Engineer: A methionine on one helix of small ribosomal subunit protein uS10 sits amid the site that this nanobody covers. Here are the sequences, each numbered sequentially rather than by an antibody scheme.

Target: MAGQKIRIRLKAYDHEAIDASARKIVETVTRTGARVVGPVPLPTEKNVYCVIRSPHKYKDSREHFEMRTHKRLIDILDPTPKTVDALMRIDLPASVDVNIQ

Starting nanobody: QVQLQESGGGLVQAGGSLRLSCAASGTTSRIRLNGWYRQAPGKERELVAGIWSSGSTYYADSVKSRFTISRDNAKNTVYLQMNSLKPEDTAVYYCAALAQGDSLRIYWGQGTQVTVSS

Structure prediction before any mutation:
Amino acid sequence: MAGQKIRIRLKAYDHEAIDASARKIVETVTRTGARVVGPVPLPTEKNVYCVIRSPHKYKDSREHFEMRTHKRLIDILDPTPKTVDALMRIDLPASVDVNIQ
Amino acid sequence: QVQLQESGGGLVQAGGSLRLSCAASGTTSRIRLNGWYRQAPGKERELVAGIWSSGSTYYADSVKSRFTISRDNAKNTVYLQMNSLKPEDTAVYYCAALAQGDSLRIYWGQGTQVTVSS
Repeated sequence: MAGQKIRIRLKAYDHEAIDASARKIVETVTRTGARVVGPVPLPTEKNVYCVIRSPHKYKDSREHFEMRTHKRLIDILDPTPKTVDALMRIDLPASVDVNIQ
Repeated sequence: QVQLQESGGGLVQAGGSLRLSCAASGTTSRIRLNGWYRQAPGKERELVAGIWSSGSTYYADSVKSRFTISRDNAKNTVYLQMNSLKPEDTAVYYCAALAQGDSLRIYWGQGTQVTVSS
């Protein structure tokens, strides 16, 4: 009973992909009878990149690109044998980075 | 990509012991969960034991106290120590890893036969 928890951290640049993956995890786990907390959004990471569009353009012709890393946290409480098997068999797209603790 | 190679299967008398090994190669830092599955003739493949990167373990009820999963991170190898074997443990045993390659997905070894004679 005490202390059986699986913590899943998701990261993605694509907001729709991370939410779809989070839903898939929650639905899969819930079918196995385990209790789920989340998905909880974590602070979004933002990176700004400066690139020159053309190397032959004058130097005042620059573009800025913003990359946002969306993050979600999912806790699975009291996982059952079916829960662990379902997680082992899950398939998530490459655009979503997954860490399981 | 992760590649898994099992060893240690064989024929053993009831009450005996075997130790299965699963050597992982490739992008082993991307493995999130390791597990052992088994499939007896005419039955579905079932999860027998699992181990998280944290070291926490899981066992199916049918093998609790008899089987022990462990991991040697230096060798990228996962073990299944099987004690007090019974004829119903007869199956092909598969090593599995849930790993982040291109996508997050399960990777399988080829399987190793364990036969427990009465």

Analyst: That is target Met88, flanked by loops and a strand running through Val98 and Ile100. Every structure and outcome here is a computer prediction, with no laboratory measurement behind it.

Engineer: Binder Leu33, in CDR1, rests against that methionine. What does Leu33→Ile do?

Analyst: It is predicted to be beneficial and becomes the incumbent, the design to beat. Ile33 keeps target Met88 and also reaches Ile100, so earlier branching may suit the space between helix and strand.

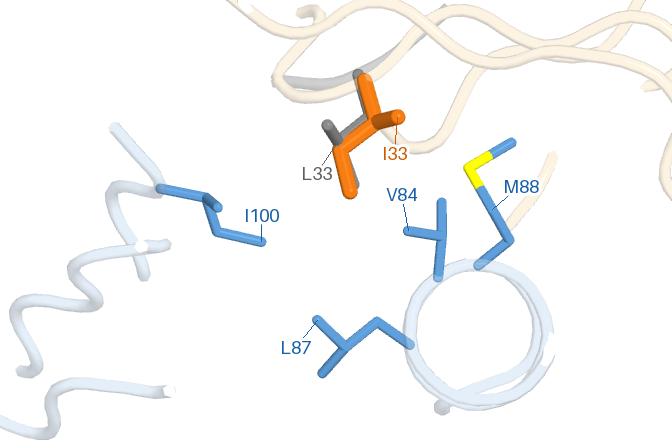
Leu33→Ile near target Met88 and Ile100, with the old side chain gray, the new one orange and target residues blue. The close-ups each come from a single predicted structure, whose polar contacts are dashed; the text counts only contacts that most of the models share.

Engineer: What about Ile33→Trp, replacing the side chain that touches those two target residues?

Analyst: It ranks far worse, and no reliable pose emerges. The indole is probably too bulky for a space that accommodates leucine or isoleucine.

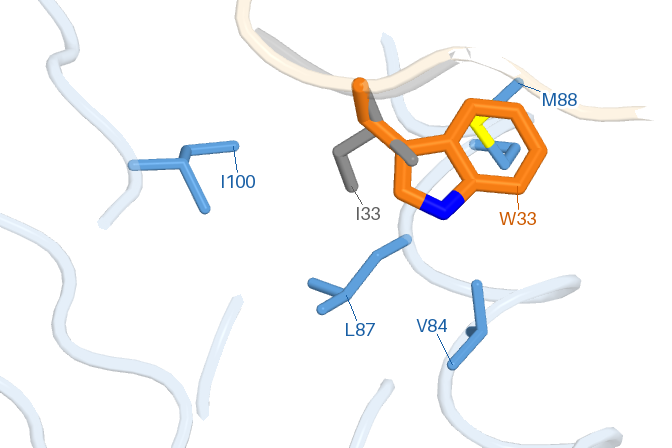
Ile33→Trp laid onto the earlier pose, near target Met88 and Ile100.

Engineer: In CDR3, Gln100 hydrogen-bonds to the backbone of target Val96 and Val98. How does Gln100→Val fare?

Analyst: It underperforms badly in silico, leaving the binding mode uncertain. Valine's short, nonpolar side chain cannot make those bonds, which likely anchor the loop.

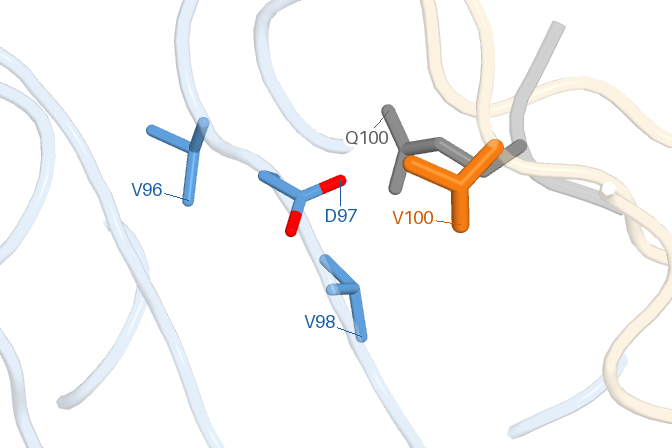
Gln100→Val beside target Val96, Asp97 and Val98.

Engineer: Leu98, also in CDR3, lies against target Met88. And Leu98→Lys?

Analyst: That is predicted to be strongly deleterious. Lysine keeps Met88 and bonds to the target's Ile90 backbone, but binder Arg30 loses its salt bridge to Asp97, while binder Arg32 and Ser53 lose their contacts with Ile100. Accommodating a charge beside this hydrophobic patch may disturb the wider fit.

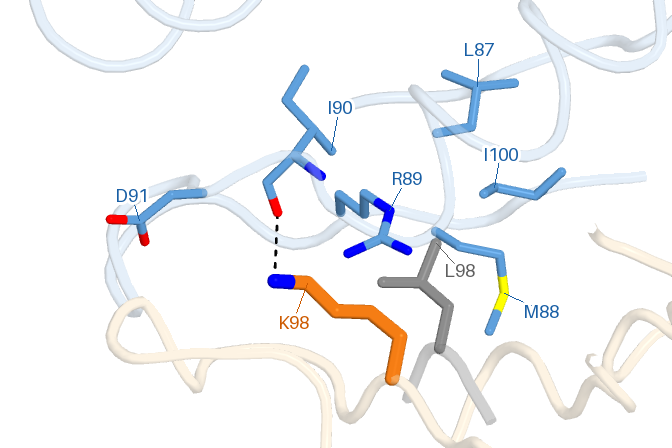
Leu98→Lys near target Met88 and Ile90.

Engineer: CDR3 Ser103 touches target Pro93. What happens with Ser103→Phe?

Analyst: The variant ranks worse. The ring contacts target Leu92 as well as Pro93, and binder Asp102 gains a backbone hydrogen bond with Ala94, so the contacts don't explain the decline.

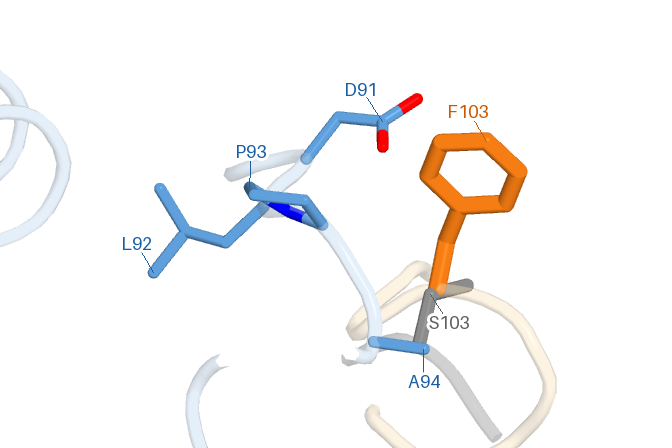
Ser103→Phe beside target Leu92, Pro93 and Ala94.

Engineer: Back at the leucine on target Met88, how about Leu98→Phe?

Analyst: It ranks far worse and has no dependable pose. Together with the lysine result, this suggests the position needs leucine's size and shape as well as its hydrophobicity.

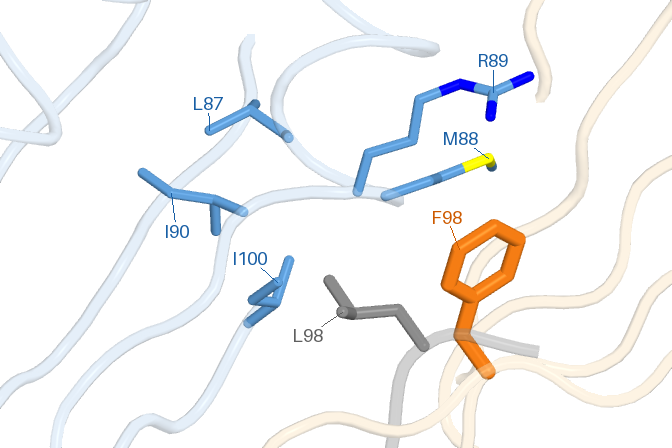
Leu98→Phe near target Leu87, Met88 and Ile90.

Engineer: Take Arg32→Phe with Asp102→Gly. In CDR1, Arg32 bonds to the target's Val98 backbone and leans on Ile100; in CDR3, Asp102 only grazes Ala94.

Analyst: The pair outperforms the incumbent in silico, and both mutations carry forward. Phe32 lies across target Val98, Asn99 and Ile100, while Gly102 still just grazes Ala94. Binder Arg30 now bonds to the Val98 backbone and Gln100 packs against that valine, though Ile33 and Ser53 lose contact with target Ile100. A ring covering the strand plausibly helps, but this variant cannot separate the two mutations.

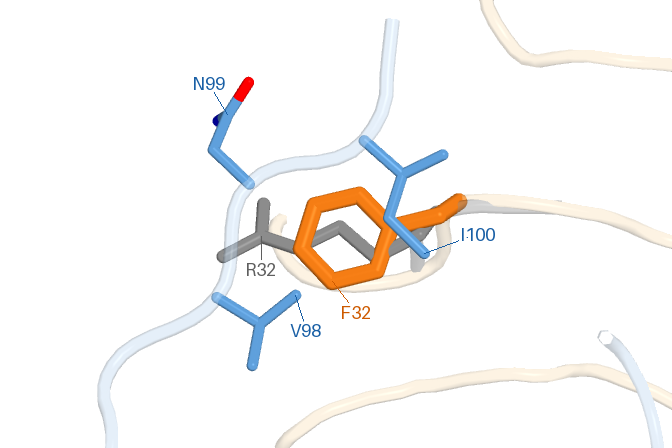
Arg32→Phe against target Val98, Asn99 and Ile100.

Engineer: Ser56, in CDR2, has no consistent target contact. Does Ser56→Thr matter?

Analyst: It is predicted to be neutral, so serine stays. Threonine merely brushes target Gln4, probably too lightly to count.

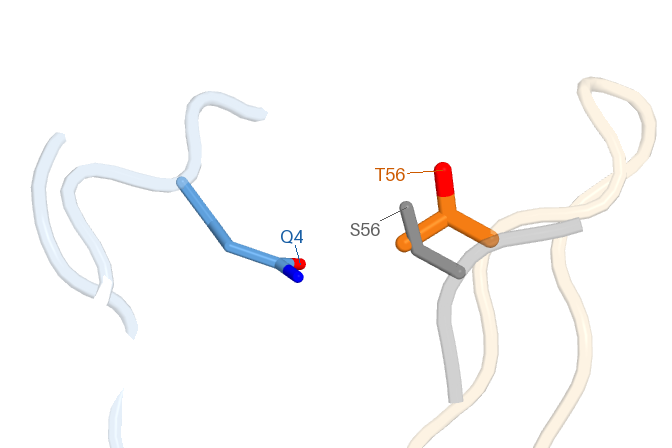
Ser56→Thr near target Gln4.

Engineer: Nearby, Tyr59 skims target Pro81. What of Tyr59→Trp?

Analyst: The ranking is essentially unchanged. Tryptophan skims target Met1 too, but the larger ring seems to bury little extra surface.

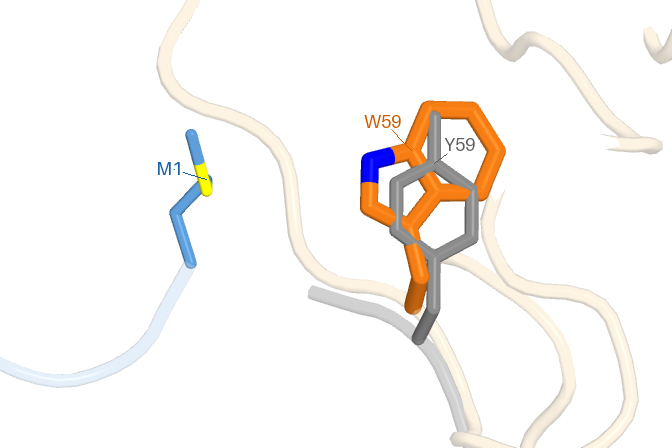
Tyr59→Trp near target Met1.

Engineer: Consider Phe32→Asp with Leu104→Ile. Phe32 covers the target strand, while CDR3 Leu104 packs against target Leu92 and Val98 and shares a backbone hydrogen bond with Leu92.

Analyst: Together they are predicted to be highly deleterious, and the complex has no trustworthy pose. Aspartate would put a charge against hydrophobic side chains, and isoleucine's branching could strain the backbone pairing. Either or both could be responsible.

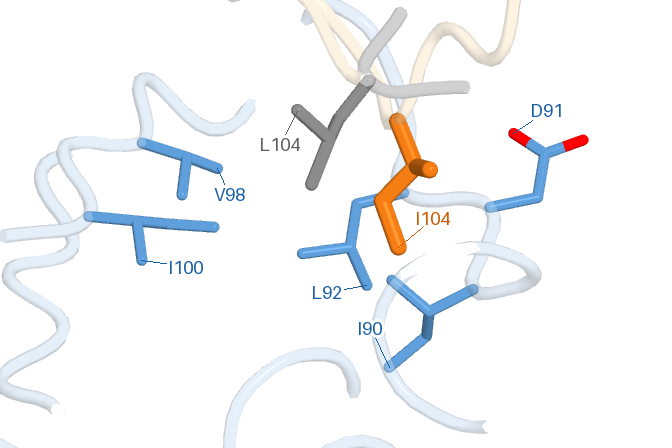
Leu104→Ile laid onto the earlier pose, near target Leu92 and Val98.

Engineer: How about Tyr58→Met with Ser103→Pro? Tyr58, in CDR2, rests on target Pro79 and Val84, and Ser103 on Pro93.

Analyst: That variant underperforms severely in silico, with no convincing placement on the target. Methionine gives up a flat packing surface, and proline may distort the backbone beside binder Leu104, but their effects can't be separated.

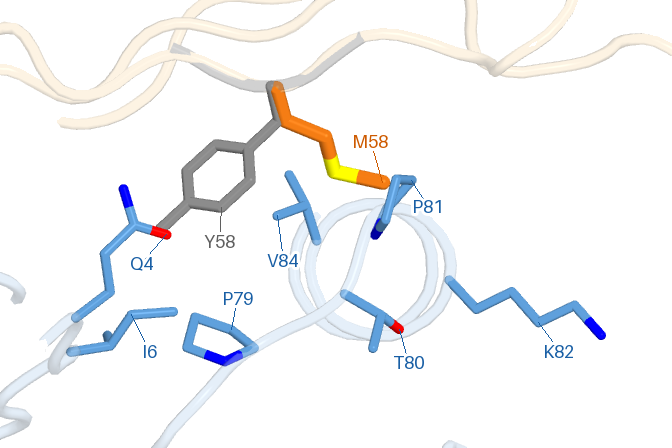
Tyr58→Met laid onto the earlier pose, near target Pro79, Pro81 and Val84.

Engineer: CDR2 Trp52 contacts target Ile6, Val84 and Ile100. What does Trp52→Leu give?

Analyst: It ranks better and becomes the incumbent. Leucine touches only Ile6, but binder Ser53 regains its hydrogen bond to the target's Ile100 backbone. The smaller side chain may let CDR2 settle against the strand.

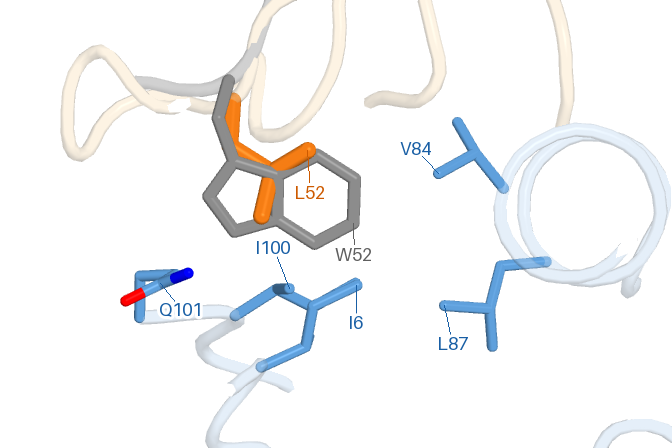
Trp52→Leu near target Ile6, Val84 and Ile100.

Engineer: Arg105, in CDR3, makes glancing contact with target Ile90 and Asp91. And Arg105→His?

Analyst: The prediction is neutral, and arginine stays. Histidine hydrogen-bonds to Asp91, but at the rim such a bond may do little more than replace one to water.

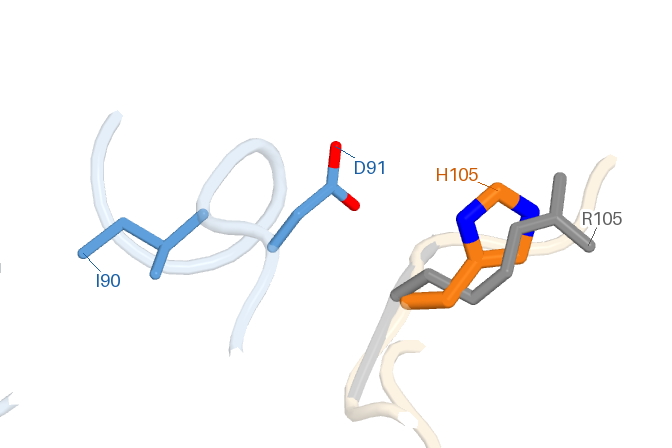
Arg105→His near target Ile90 and Asp91.

Engineer: Gly102 still grazes target Ala94. What about Gly102→Asn?

Analyst: It ranks about level with the incumbent. Asparagine is just as marginal there. Binder Tyr37, Arg45 and Ser103 gain contacts with target Met88, Arg89 and Ala94 respectively, while Gln100 stops packing against Val98, with no apparent net benefit.

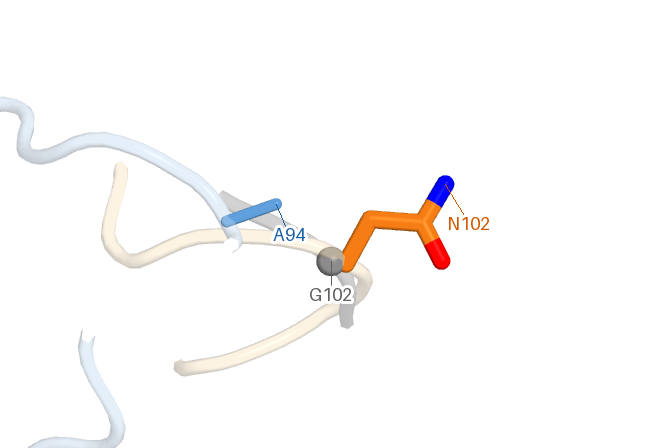
Gly102→Asn near target Ala94.

Engineer: Take Ser54→Asn with Gly101→Leu. Ser54, in CDR2, brushes target Gln101, and the CDR3 glycine has no steady contact.

Analyst: The pair is predicted to be neutral and isn't kept. Asn54 still only brushes Gln101 and Leu101 finds no lasting partner, so both appear peripheral.

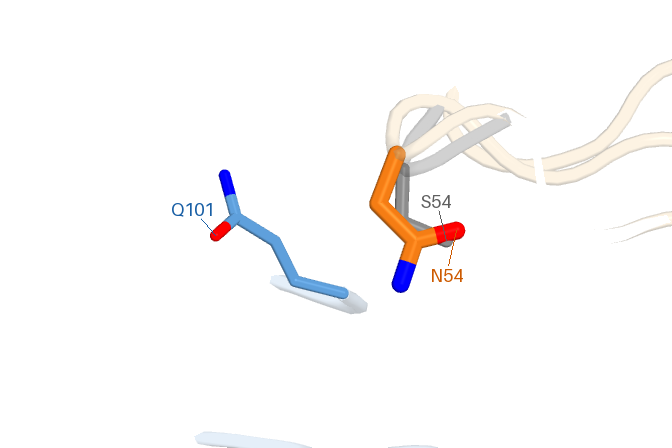
Ser54→Asn, from the double variant, near target Gln101.

Engineer: And Ser54→Asn alone, from that same light contact?

Analyst: Again the ranking hardly moves. Asparagine now packs against target Gln101, but that residue ends the chain and probably offers little grip.

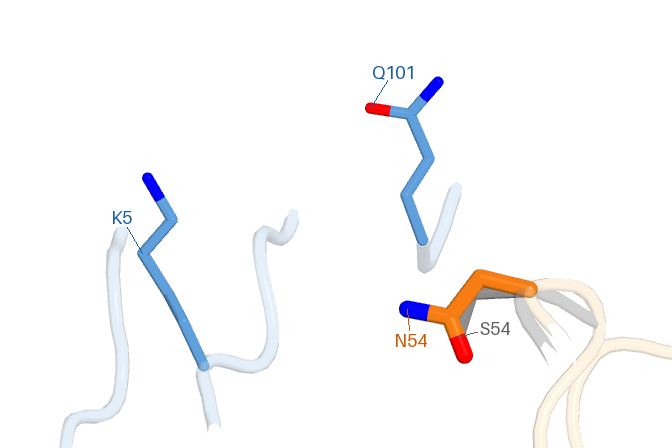
Ser54→Asn alone, near target Lys5 and Gln101.

Engineer: Gly102→Asp restores the starting residue at the faint contact with target Ala94. What follows?

Analyst: It is neutral in silico, so glycine remains. Aspartate also just grazes Ala94. Binder Tyr37, Arg45 and Tyr58 gain contacts, while Ser53 and Gln100 each lose a hydrogen bond and Gln100 its packing against target Val98. This tolerance suggests Phe32 drove the earlier paired gain, although the background now includes Leu52.

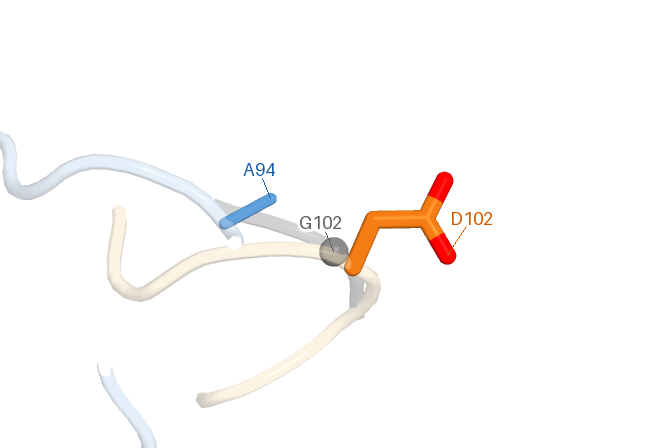
Gly102→Asp near target Ala94.

Engineer: What about Ile33→Phe with Ser54→Tyr? Ile33 sits on target Met88, and Ser54 brushes Gln101.

Analyst: The variant ranks far worse, and the nanobody adopts a different pose. Phe33 lands on target Pro81 and Val84, while Tyr54 meets Gln4 and bonds to the Pro79 backbone. Crowding at binder position 33 would agree with the tryptophan result, but the tyrosine may contribute.

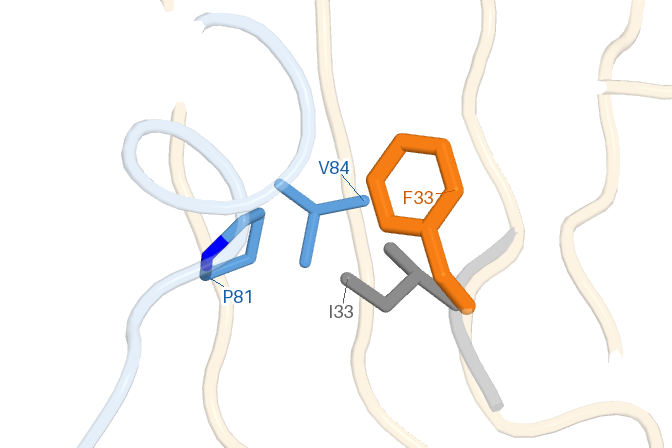
Ile33→Phe near target Pro81 and Val84, with the old binder laid onto the new pose.

Engineer: Which design comes out best overall?

Analyst: The one carrying Leu33→Ile, Arg32→Phe, Asp102→Gly and Trp52→Leu. It ranks far better than the start, with a confidently predicted interface.

Final nanobody: QVQLQESGGGLVQAGGSLRLSCAASGTTSRIFINGWYRQAPGKERELVAGILSSGSTYYADSVKSRFTISRDNAKNTVYLQMNSLKPEDTAVYYCAALAQGGSLRIYWGQGTQVTVSS

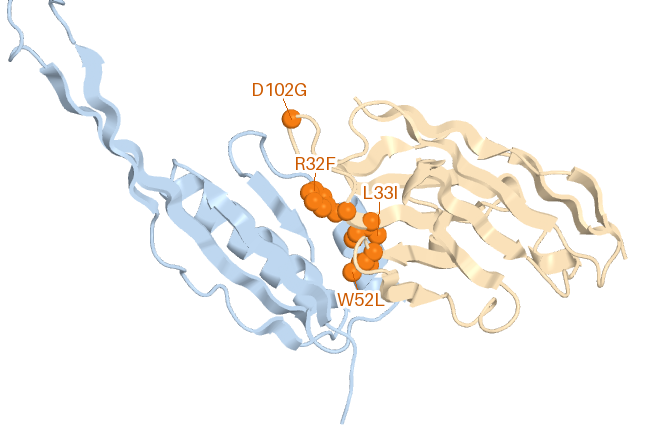
The final complex, with the target pale blue, the binder pale orange and side chains that differ from the start as orange spheres.

Engineer: So what does this target want from a binder?

Analyst: The predictions favor aliphatic side chains around target Met88, supplied by binder Ile33, Leu98 and Ile106. Along the target strand, they favor Phe32 for cover and polar partners for the backbone, especially Gln100, joined by Ser53 and Arg30, which also pairs with Asp97. Leucine is preferred to tryptophan at binder position 52, against target Ile6.

The best model also keeps binder Leu104 paired with target Leu92, a small Ser103 against Pro93, and Tyr37, Leu47 and Tyr58 along the helix, though of these only Ser103 is changed in isolation. The mutations seen at binder positions 54, 56, 59, 101, 102 and 105 are largely neutral, with Tyr54 unresolved. The predictions argue against aromatic rings at binder positions 33, 98 and 103, lysine at 98, and stripping position 100 of its hydrogen-bonding side chain.